Designing a nanobody against a bacterial asparaginase

A leucine on a helix, flanked by a methionine and an arginine, marks the site on this target, an asparaginase from a Betaproteobacteria bacterium. Every structure and outcome described here is computed, and none is measured.

Target sequence, possibly one domain of the protein: MTSHEPLVFISCGGTIEKIYLPSSGTLGFDHSRVEKWLTSARLAPPWRCETLMLIDSLEMTAAHREALAARIAELPERHIIVLHGTDTMTESAQTLMLRRKADQVIVFTGAMVPAGLENSDAFFNLGLATSGVQLLSPGVYIAMSGRIFAADQAQKNHAEGMFESTKPNGSK

Starting nanobody (VHH) sequence: QVQLQESGGGLVQAGGSLRLSCAASGNTISNYIMGWYRQAPGKEREFVAGIIKSFTDYADSVKGRFTISRDNAKNTVYLQMNSLKPEDTAVYYCAAFENGSAENYWGQGTQVTVSS

Computed backbone of the complex, before any changes:
């Protein structure tokens, strides 16, 4: 009778999925590790994950955001977590505010530090997003920095390495 | 509770322009995510354009040709449609949404017909 509503995790890349690449000496992508992380998390609800793209959010174009919106519109799940780079997360999230199905709960999250590093914020943020998606009303949200924001009320503070609320019109 | 009324539809030749208006009453549009959608006969309703505060987005098929805007003083949202094509023929709907609610508010629609 009682069952947990299924979750879907859509990976779009970002620092959360970057690894050190010895050949170039930089951070980059090879393949998504999200399924491994979620398996280790011992999630009670049914879940699946899907890699849509592995990209730095600063390299995302309108076409990439359109592809994300189109894929989300096709999903049968109503509880959707999007792993995304932090620099343009708010642009993608607002695109989804405009294009989501009315009953969907979409929570964007990512990391400031790659998930493979000891001091990563990745798993904390994933836990925040996973809880939020099951409790929030239909809409689009950002789960970062220990907070959950409405998608149109958040911005990245680059100097502090954190997300914060945007200011109302005409105020600081 | 917001009530939405579209106007400005009509018959236009391909390459022409129309400006749709969506007048809102019962609440202010500044409290809502505002959008334009369209539905051609036998097809599903599709997203055309949307606006959140100053953030705008467009379906790829209309980008560069259509512009959404709003005038909070007149409580009205606009869709400027340029370089119209026969495939733009549809009923155009104005919609209002709130983040955190499953309730959506829709206008009655206005017909746009683009002849070749």
């Amino acid at each position: 009778m009682t069952s947990h509503e299924p979750l879907v995790f859509i990976s779009c890349g970002g620092t959360i999925e970057k690894i050190y690449l010895p050949s170039s000496g930089t951070l980059g992508f090879d393949h998504s590790r999200v399924e491994k992380w979620l398996t280790s998390a011992r999630l009670a609800p049914p879940w699946r994950c899907e890699t849509l793209m592995l990209i730095d959010s600063l390299e995302m174009t309108a076409a990439h955001r359109e592809a994300l919106a189109a894929r989300i519109a096709e999903l049968p799940e109503r509880h959707i977590i999007v792993l995304h780079g932090t620099d343009t997360m708010t642009e993608s999230a607002q695109t989804l505010m405009l294009r989501r199905k009315a009953d969907q709960v979409i929570v964007f999250t990512g990391a400031m530090v790659p998930a493979g590093l000891e001091n990563s914020d990745a798993f904390f943020n994933l836990g925040l997003a996973t809880s939020g998606v099951q409790l929030l009303s239909p809409g689009v949200y950002i789960a970062m920095s220990g907070r959950i924001f409405a998608a149109d009320q958040a911005q990245k503070n680059h100097a502090e390495g954190m997300f914060e609320s945007t200011k109302p019109n005409g105020s600081k | 509770q917001v009530q939405l009324q579209e106007s400005g539809g009509g018959l236009v030749q391909a390459g022409g322009s129309l400006r749709l208006s969506c007048a809102a009453s019962g609440n202010t549009i500044s409290n809502y995510i505002m959008g334009w959608y369209r539905q051609a006969p036998g097809k599903e309703r599709e997203f055309v354009a949307g606006i959140i505060k100053s953030f705008t987005d467009y379906a790829d098929s209309v980008k560069g040709r259509f512009t959404i805007s709003r005038d909070n003083a007149k409580n009205t949202v606009y869709l400027q449609m340029n370089s119209l094509k026969p495939e733009d023929t549809a009923v155009y709907y104005c919609a209002a949404f709130e983040n955190g609610s499953a309730e959506n508010y829709w206008g009655q629609g206005t017909q746009v017909t683009v002849s070749s």

Residues are numbered sequentially along each chain, without an antibody numbering scheme. The leucine is target L98, and in the starting model the binder surrounds it with I52 and F55 from CDR2 and F47 from the framework. Next to it, target R99 forms a salt bridge with binder D57, while CDR3 runs along target P138, G139 and V140. Each variant is made from, and compared with, the parent sequence, meaning the best design so far.

1. Problem: What does I52V do in CDR2? Solution: It is predicted to boost binding and becomes the parent sequence. Valine keeps the isoleucine's contacts with target Q94, M97, L98 and D152, and binder K53 now rests against D152 too. The shorter hydrophobic side chain may let the loop settle closer.

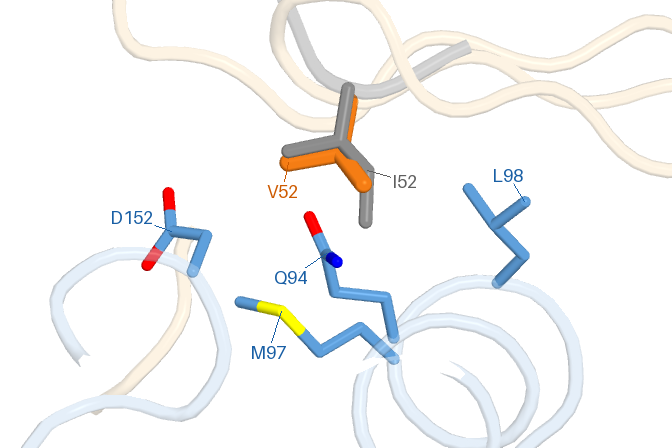
I52V near target Q94, M97, L98 and D152, with the old side chain gray, the new one orange and target residues blue. Throughout, dashed lines are the polar contacts of just the one model drawn; the text goes by what most predictions agree on, which may be fewer bonds.

2. Problem: How does D57L, also in CDR2, fare? Solution: It comes out about level and is not kept. Leucine exchanges the salt bridge to target R99 for packing against target T95 and L98. Binder Y58 loses its backbone hydrogen bond to R99, but binder D60 is no longer near the like charge of target E66. These gains and losses plausibly cancel.

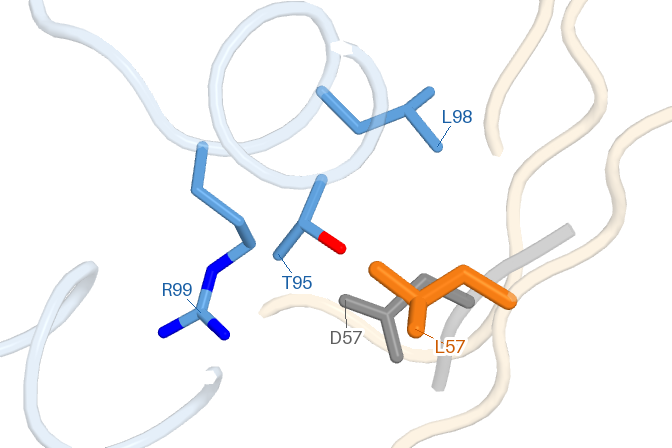
D57L beside target T95, L98 and R99.

3. Problem: What follows from G50A/I51F/K53R/E98K, spanning CDR2 and CDR3? Solution: The variant scores far below the parent sequence and has no reliable bound arrangement. In the parent, binder K53 makes a salt bridge and a hydrogen bond with target D152, while the other three residues only graze the target. No single substitution can be blamed.

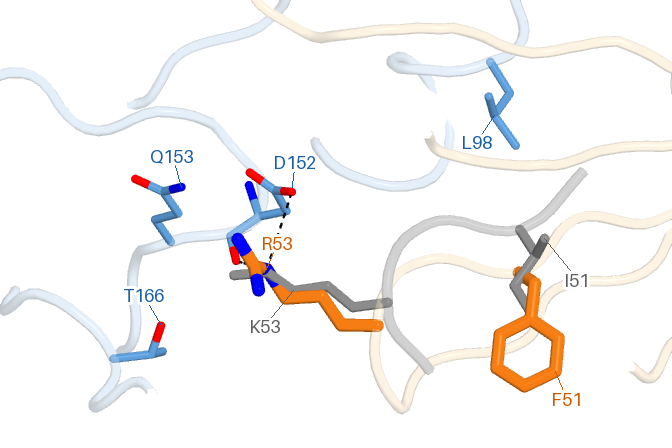
K53R and I51F with target L98, D152, Q153 and T166.

4. Problem: What is the effect of N99W in CDR3? Solution: It is predicted to diminish binding greatly. The asparagine lies against target M97 and G139 and hydrogen-bonds to the backbone of target V140. With tryptophan the nanobody docks differently, and the new ring meets target L52 and A67. The original niche probably suits a compact polar group and cannot hold an indole.

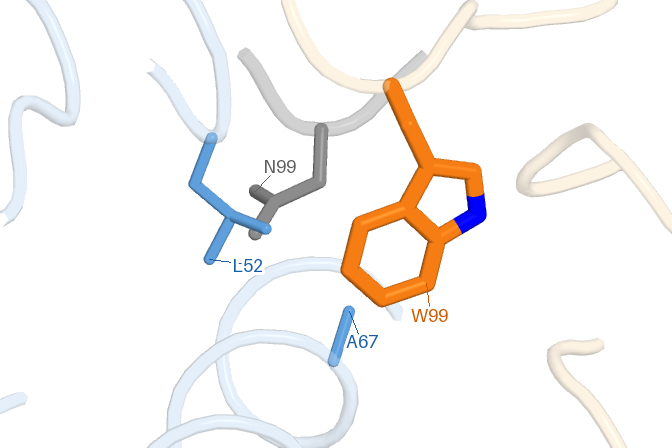
N99W by target L52 and A67, with the parent overlaid on the variant's pose.

5. Problem: Where does S101L, further along CDR3, leave the design? Solution: It comes out far behind in the prediction. The serine's backbone hydrogen-bonds to target R100 and P138, whereas the leucine variant cannot be placed with confidence. A larger side chain may prevent the close approach these bonds require.

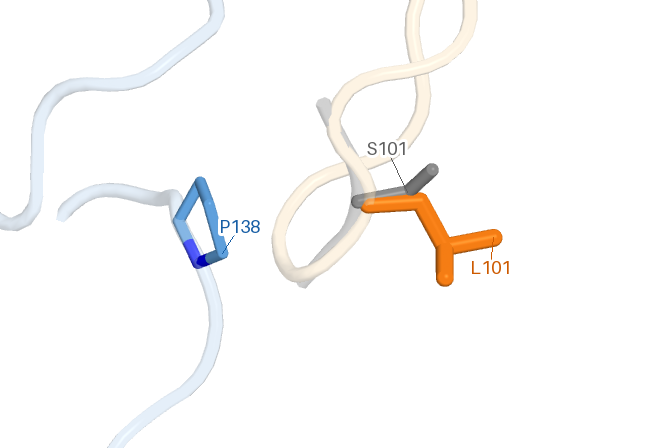
S101L next to target P138.

6. Problem: How does N104D, near the end of CDR3, compare? Solution: Predicted binding is essentially unchanged, and the parent sequence stays. The asparagine only brushes target A102, and aspartate makes no lasting contact, so there seems to be little to lose.

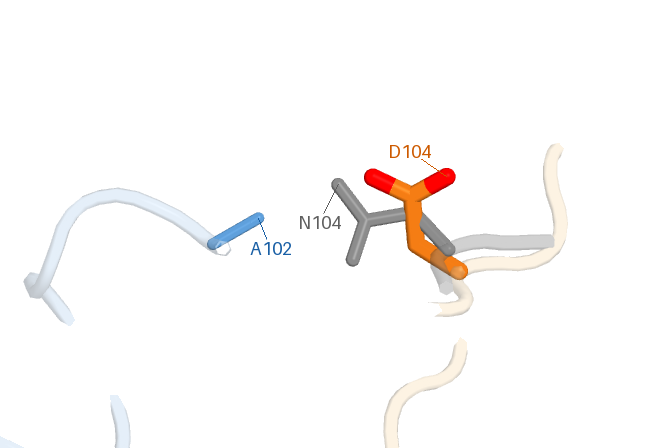
N104D near target A102.

7. Problem: What about N104Y at the same position? Solution: This variant comes out ahead in the prediction and becomes the parent sequence. Tyrosine lies against target A102 and hydrogen-bonds to the backbone of target R100, apparently spanning a gap that asparagine and aspartate cannot. Elsewhere, binder D60 gains contact with target E66, binder I33 loses its packing against target L98, and binder V52 and K53 lose theirs against target D152.

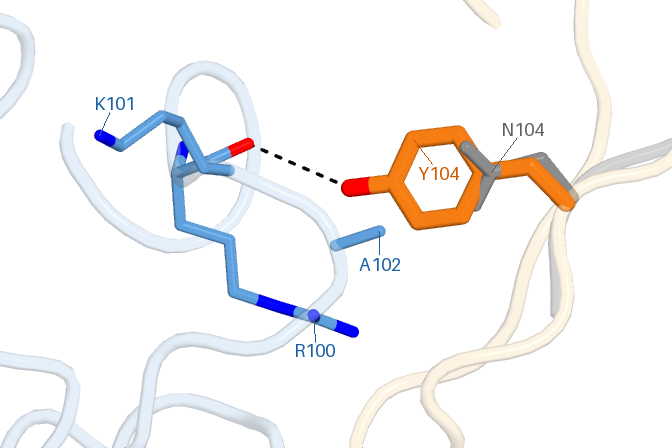
N104Y alongside target R100, K101 and A102.

8. Problem: What does S101W do to the new parent sequence? Solution: It is predicted to diminish binding sharply. The backbone hydrogen bond to target R100 survives, but the one to target P138 is gone. Binder N99 also comes away from target M97, and binder A102 from P138. As with leucine, added bulk seems to disturb the fit of CDR3.

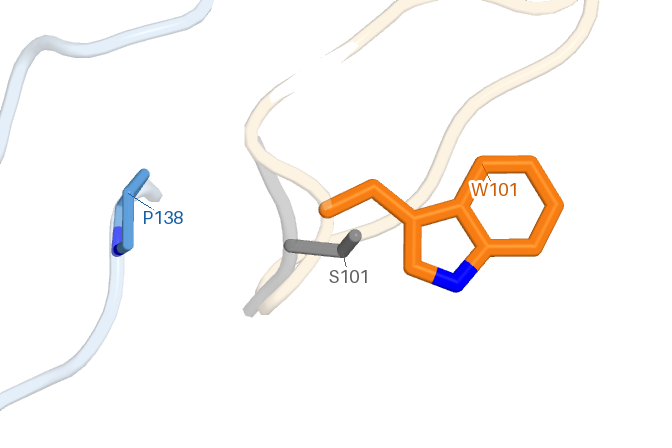
S101W beside target P138.

9. Problem: How does the design respond to F55D in CDR2? Solution: It scores far below the parent sequence. The phenyl ring covers target Q94, T95 and L98, while aspartate scarcely reaches Q94. New contacts from binder Y37 and D57 to L98 do not compensate. A short, charged group is probably a poor partner for this helical surface.

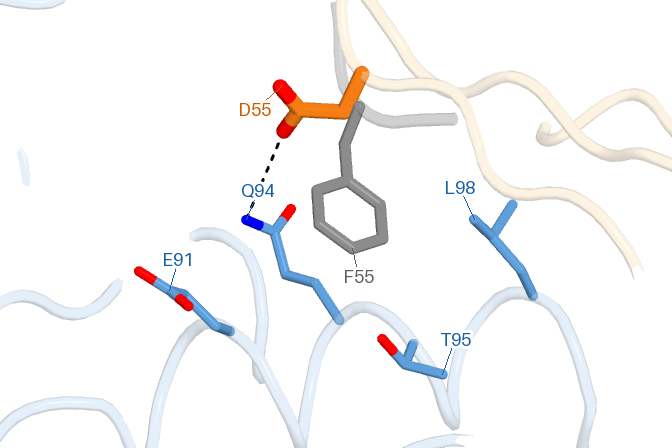
F55D with target E91, Q94, T95 and L98.

10. Problem: What happens when E98Q removes a charge from CDR3? Solution: The variant roughly ties with the parent sequence and is set aside. Either residue hydrogen-bonds to target R100 through its own backbone, which may be why the charge matters little. Binder Y58 loses its bond to target R99 at no evident cost.

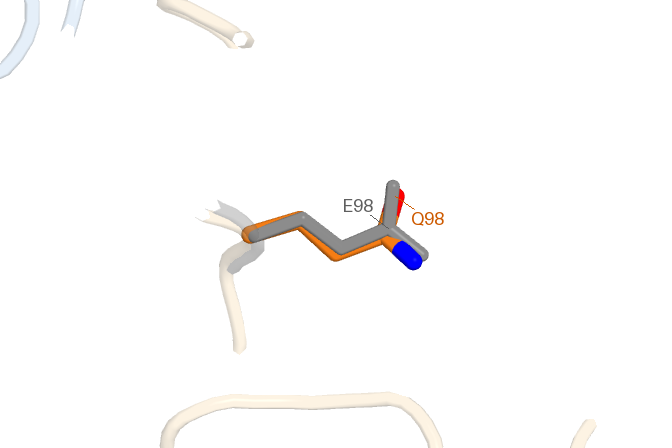
E98Q, with no target residue close enough to be drawn.

11. Problem: What comes of T56Y in CDR2? Solution: The prediction hardly moves, so threonine stays. Both residues make only glancing contact with target L98, and the added ring finds no new partner.

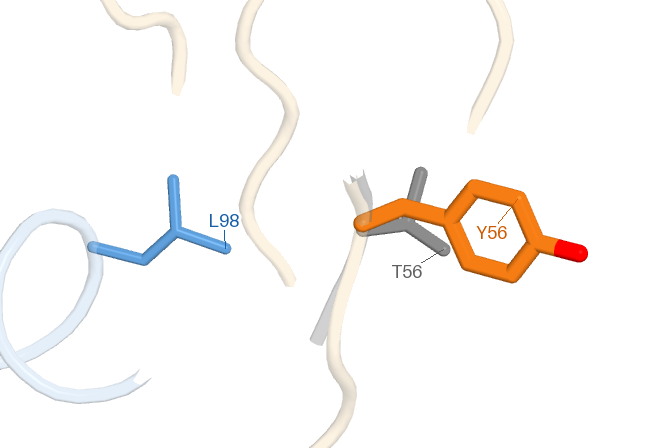
T56Y near target L98.

12. Problem: How does F55A fare? Solution: It falls far behind in the prediction. Alanine gives up the ring's packing against target Q94, T95 and L98, keeping only a faint touch on L98. Binder D57 gains contact with that leucine, but binder F47 loses it, and binder Y58 and D60 lose contacts too. Since alanine is uncharged, loss of the ring likely explains much of the F55D result as well.

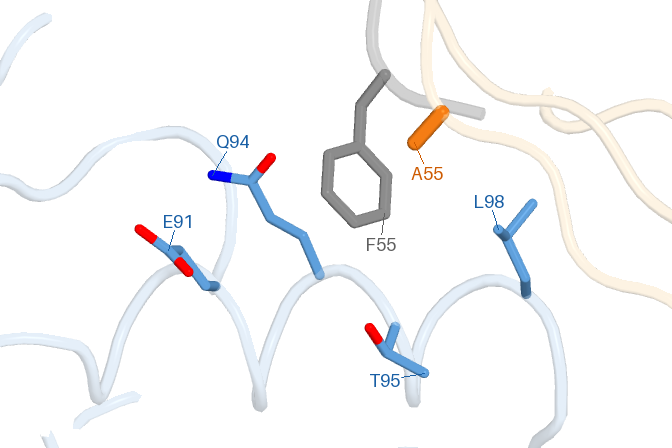
F55A with target E91, Q94, T95 and L98.

13. Problem: And what of F55Y? Solution: It scores below the parent sequence, though less drastically than alanine or aspartate. Tyrosine keeps the packing against target Q94, T95 and L98 and adds a hydrogen bond to T95, so the contacts do not explain the decline. One possibility is that taking the hydroxyl out of water costs more than the bond repays.

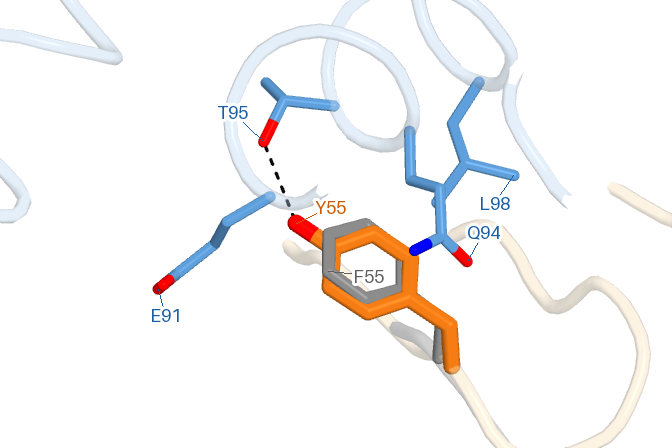
F55Y with target E91, Q94, T95 and L98.

14. Problem: What does G50N/Y58N/G100M/S101K do across CDR2 and CDR3? Solution: It is predicted to diminish binding severely, and no dependable complex emerges. In the parent, binder G50 skims target L98, binder Y58 bonds through its backbone to target R99, and binder G100 and S101 pair with the backbone of target P138. Crowding at P138 would fit the earlier S101 variants, but the four effects cannot be separated.

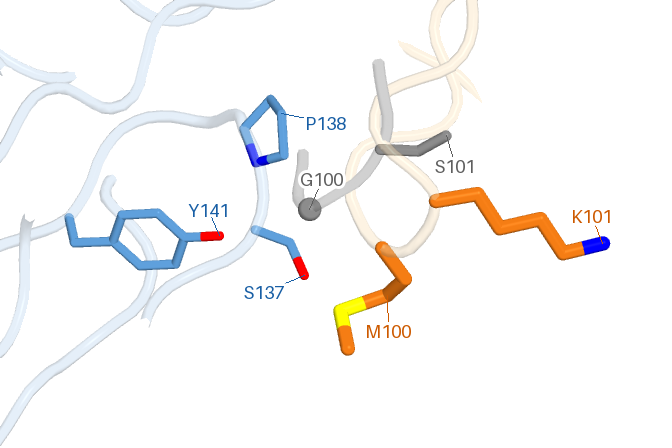
G100M and S101K overlaid on the parent's pose, near target S137, P138 and Y141.

15. Problem: Where does A59D/N99V/G100I/A102L, mostly in CDR3, rank? Solution: It lands far behind in the prediction, with its placement uncertain. Binder A59 has little contact in the parent, but binder N99, G100 and A102 together engage target M97 and the stretch from P138 to V140. Branched hydrophobic residues may distort this part of the loop, although none is tested alone.

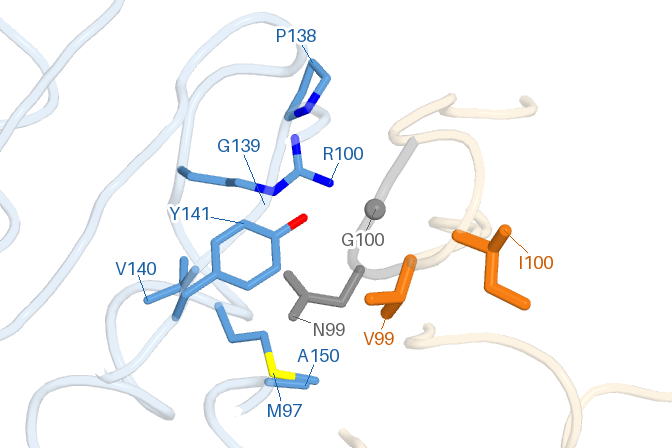
N99V and G100I overlaid on the parent's pose, among target M97, R100, P138 to Y141 and A150.

16. Problem: What results from G50I/K53Y/A59D/Y104D? Solution: The variant scores far below the parent sequence and finds no convincing docking position. It removes binder K53, which forms a salt bridge with target D152, and binder Y104, which engages target R100 and A102. Either loss could matter, as could the new bulk or charge at binder positions 50 and 59, which previously only skirt the target.

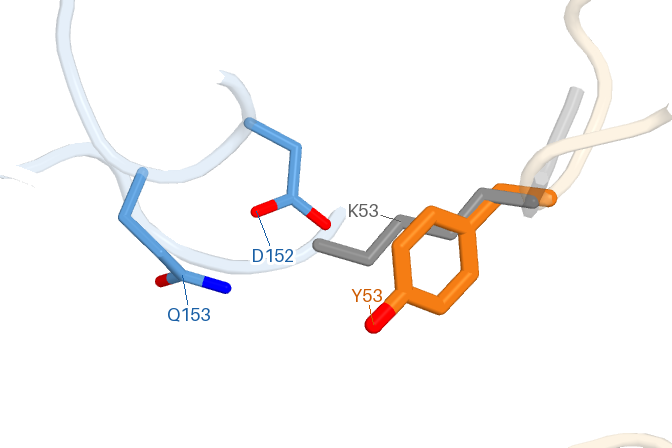
K53Y overlaid on the parent's pose, beside target D152 and Q153.

17. Problem: How does N31R/D57L/F97H/E98Q, involving all three CDRs, compare? Solution: It comes out ahead in the prediction and becomes the parent sequence. Binder H97 hydrogen-bonds to the backbone of target M97, where phenylalanine makes only slight contact. Binder L57 trades the salt bridge for packing against target T95, L98 and R99. Binder Q98 keeps its backbone bond to target R100, and position 31 still has no stable contact. Binder V52 and K53 regain their packing against target D152, while binder Y58 loses its bond to R99 and binder D60 leaves target E66. D57L and E98Q are each about neutral in earlier variants, so the histidine's bond is a plausible contributor, but no variant isolates it.

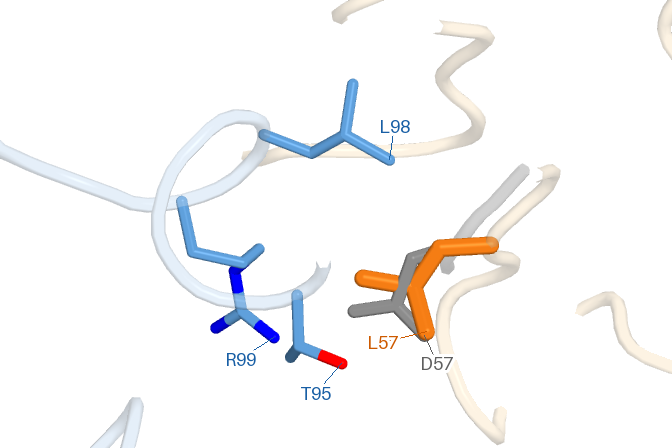
D57L shown with target T95, L98 and R99.

The best design overall carries N31R/I52V/D57L/F97H/E98Q/N104Y. It scores far above the starting nanobody, and its interface is predicted with confidence.

Final sequence: QVQLQESGGGLVQAGGSLRLSCAASGNTISRYIMGWYRQAPGKEREFVAGIVKSFTLYADSVKGRFTISRDNAKNTVYLQMNSLKPEDTAVYYCAAHQNGSAEYYWGQGTQVTVSS

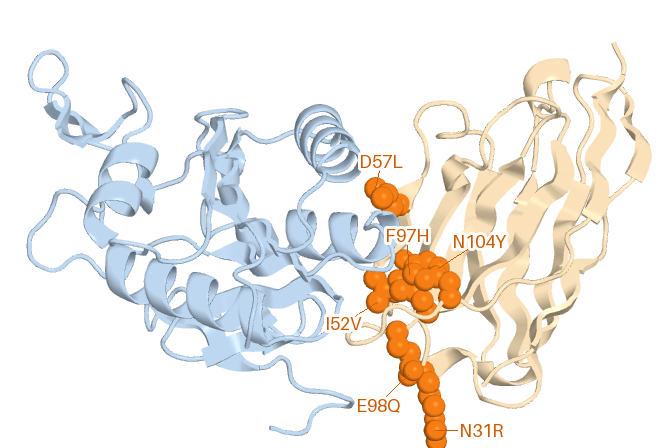
The whole final complex, with the target pale blue, the binder pale orange and side chains that differ from the start as orange spheres.

The predictions favor a hydrophobic cover over the target helix around L98, supplied by binder I33, F47, V52, F55 and L57. Position 55 prefers phenylalanine to every alternative tried, even tyrosine. Position 52 does better with valine than isoleucine, and position 57 accepts leucine or aspartate. Beside this patch, binder K53 pairs with target D152, though its contribution is never tested alone.

In CDR3, the predictions favor hydrogen bonds to the target's backbone. The small binder residues N99, G100 and S101 follow target P138 to V140, binder H97 reaches target M97, and a tyrosine at binder position 104 extends to target R100 and A102. The main things to avoid are losing the ring at binder position 55 and adding bulk to the binder segment from 99 to 101.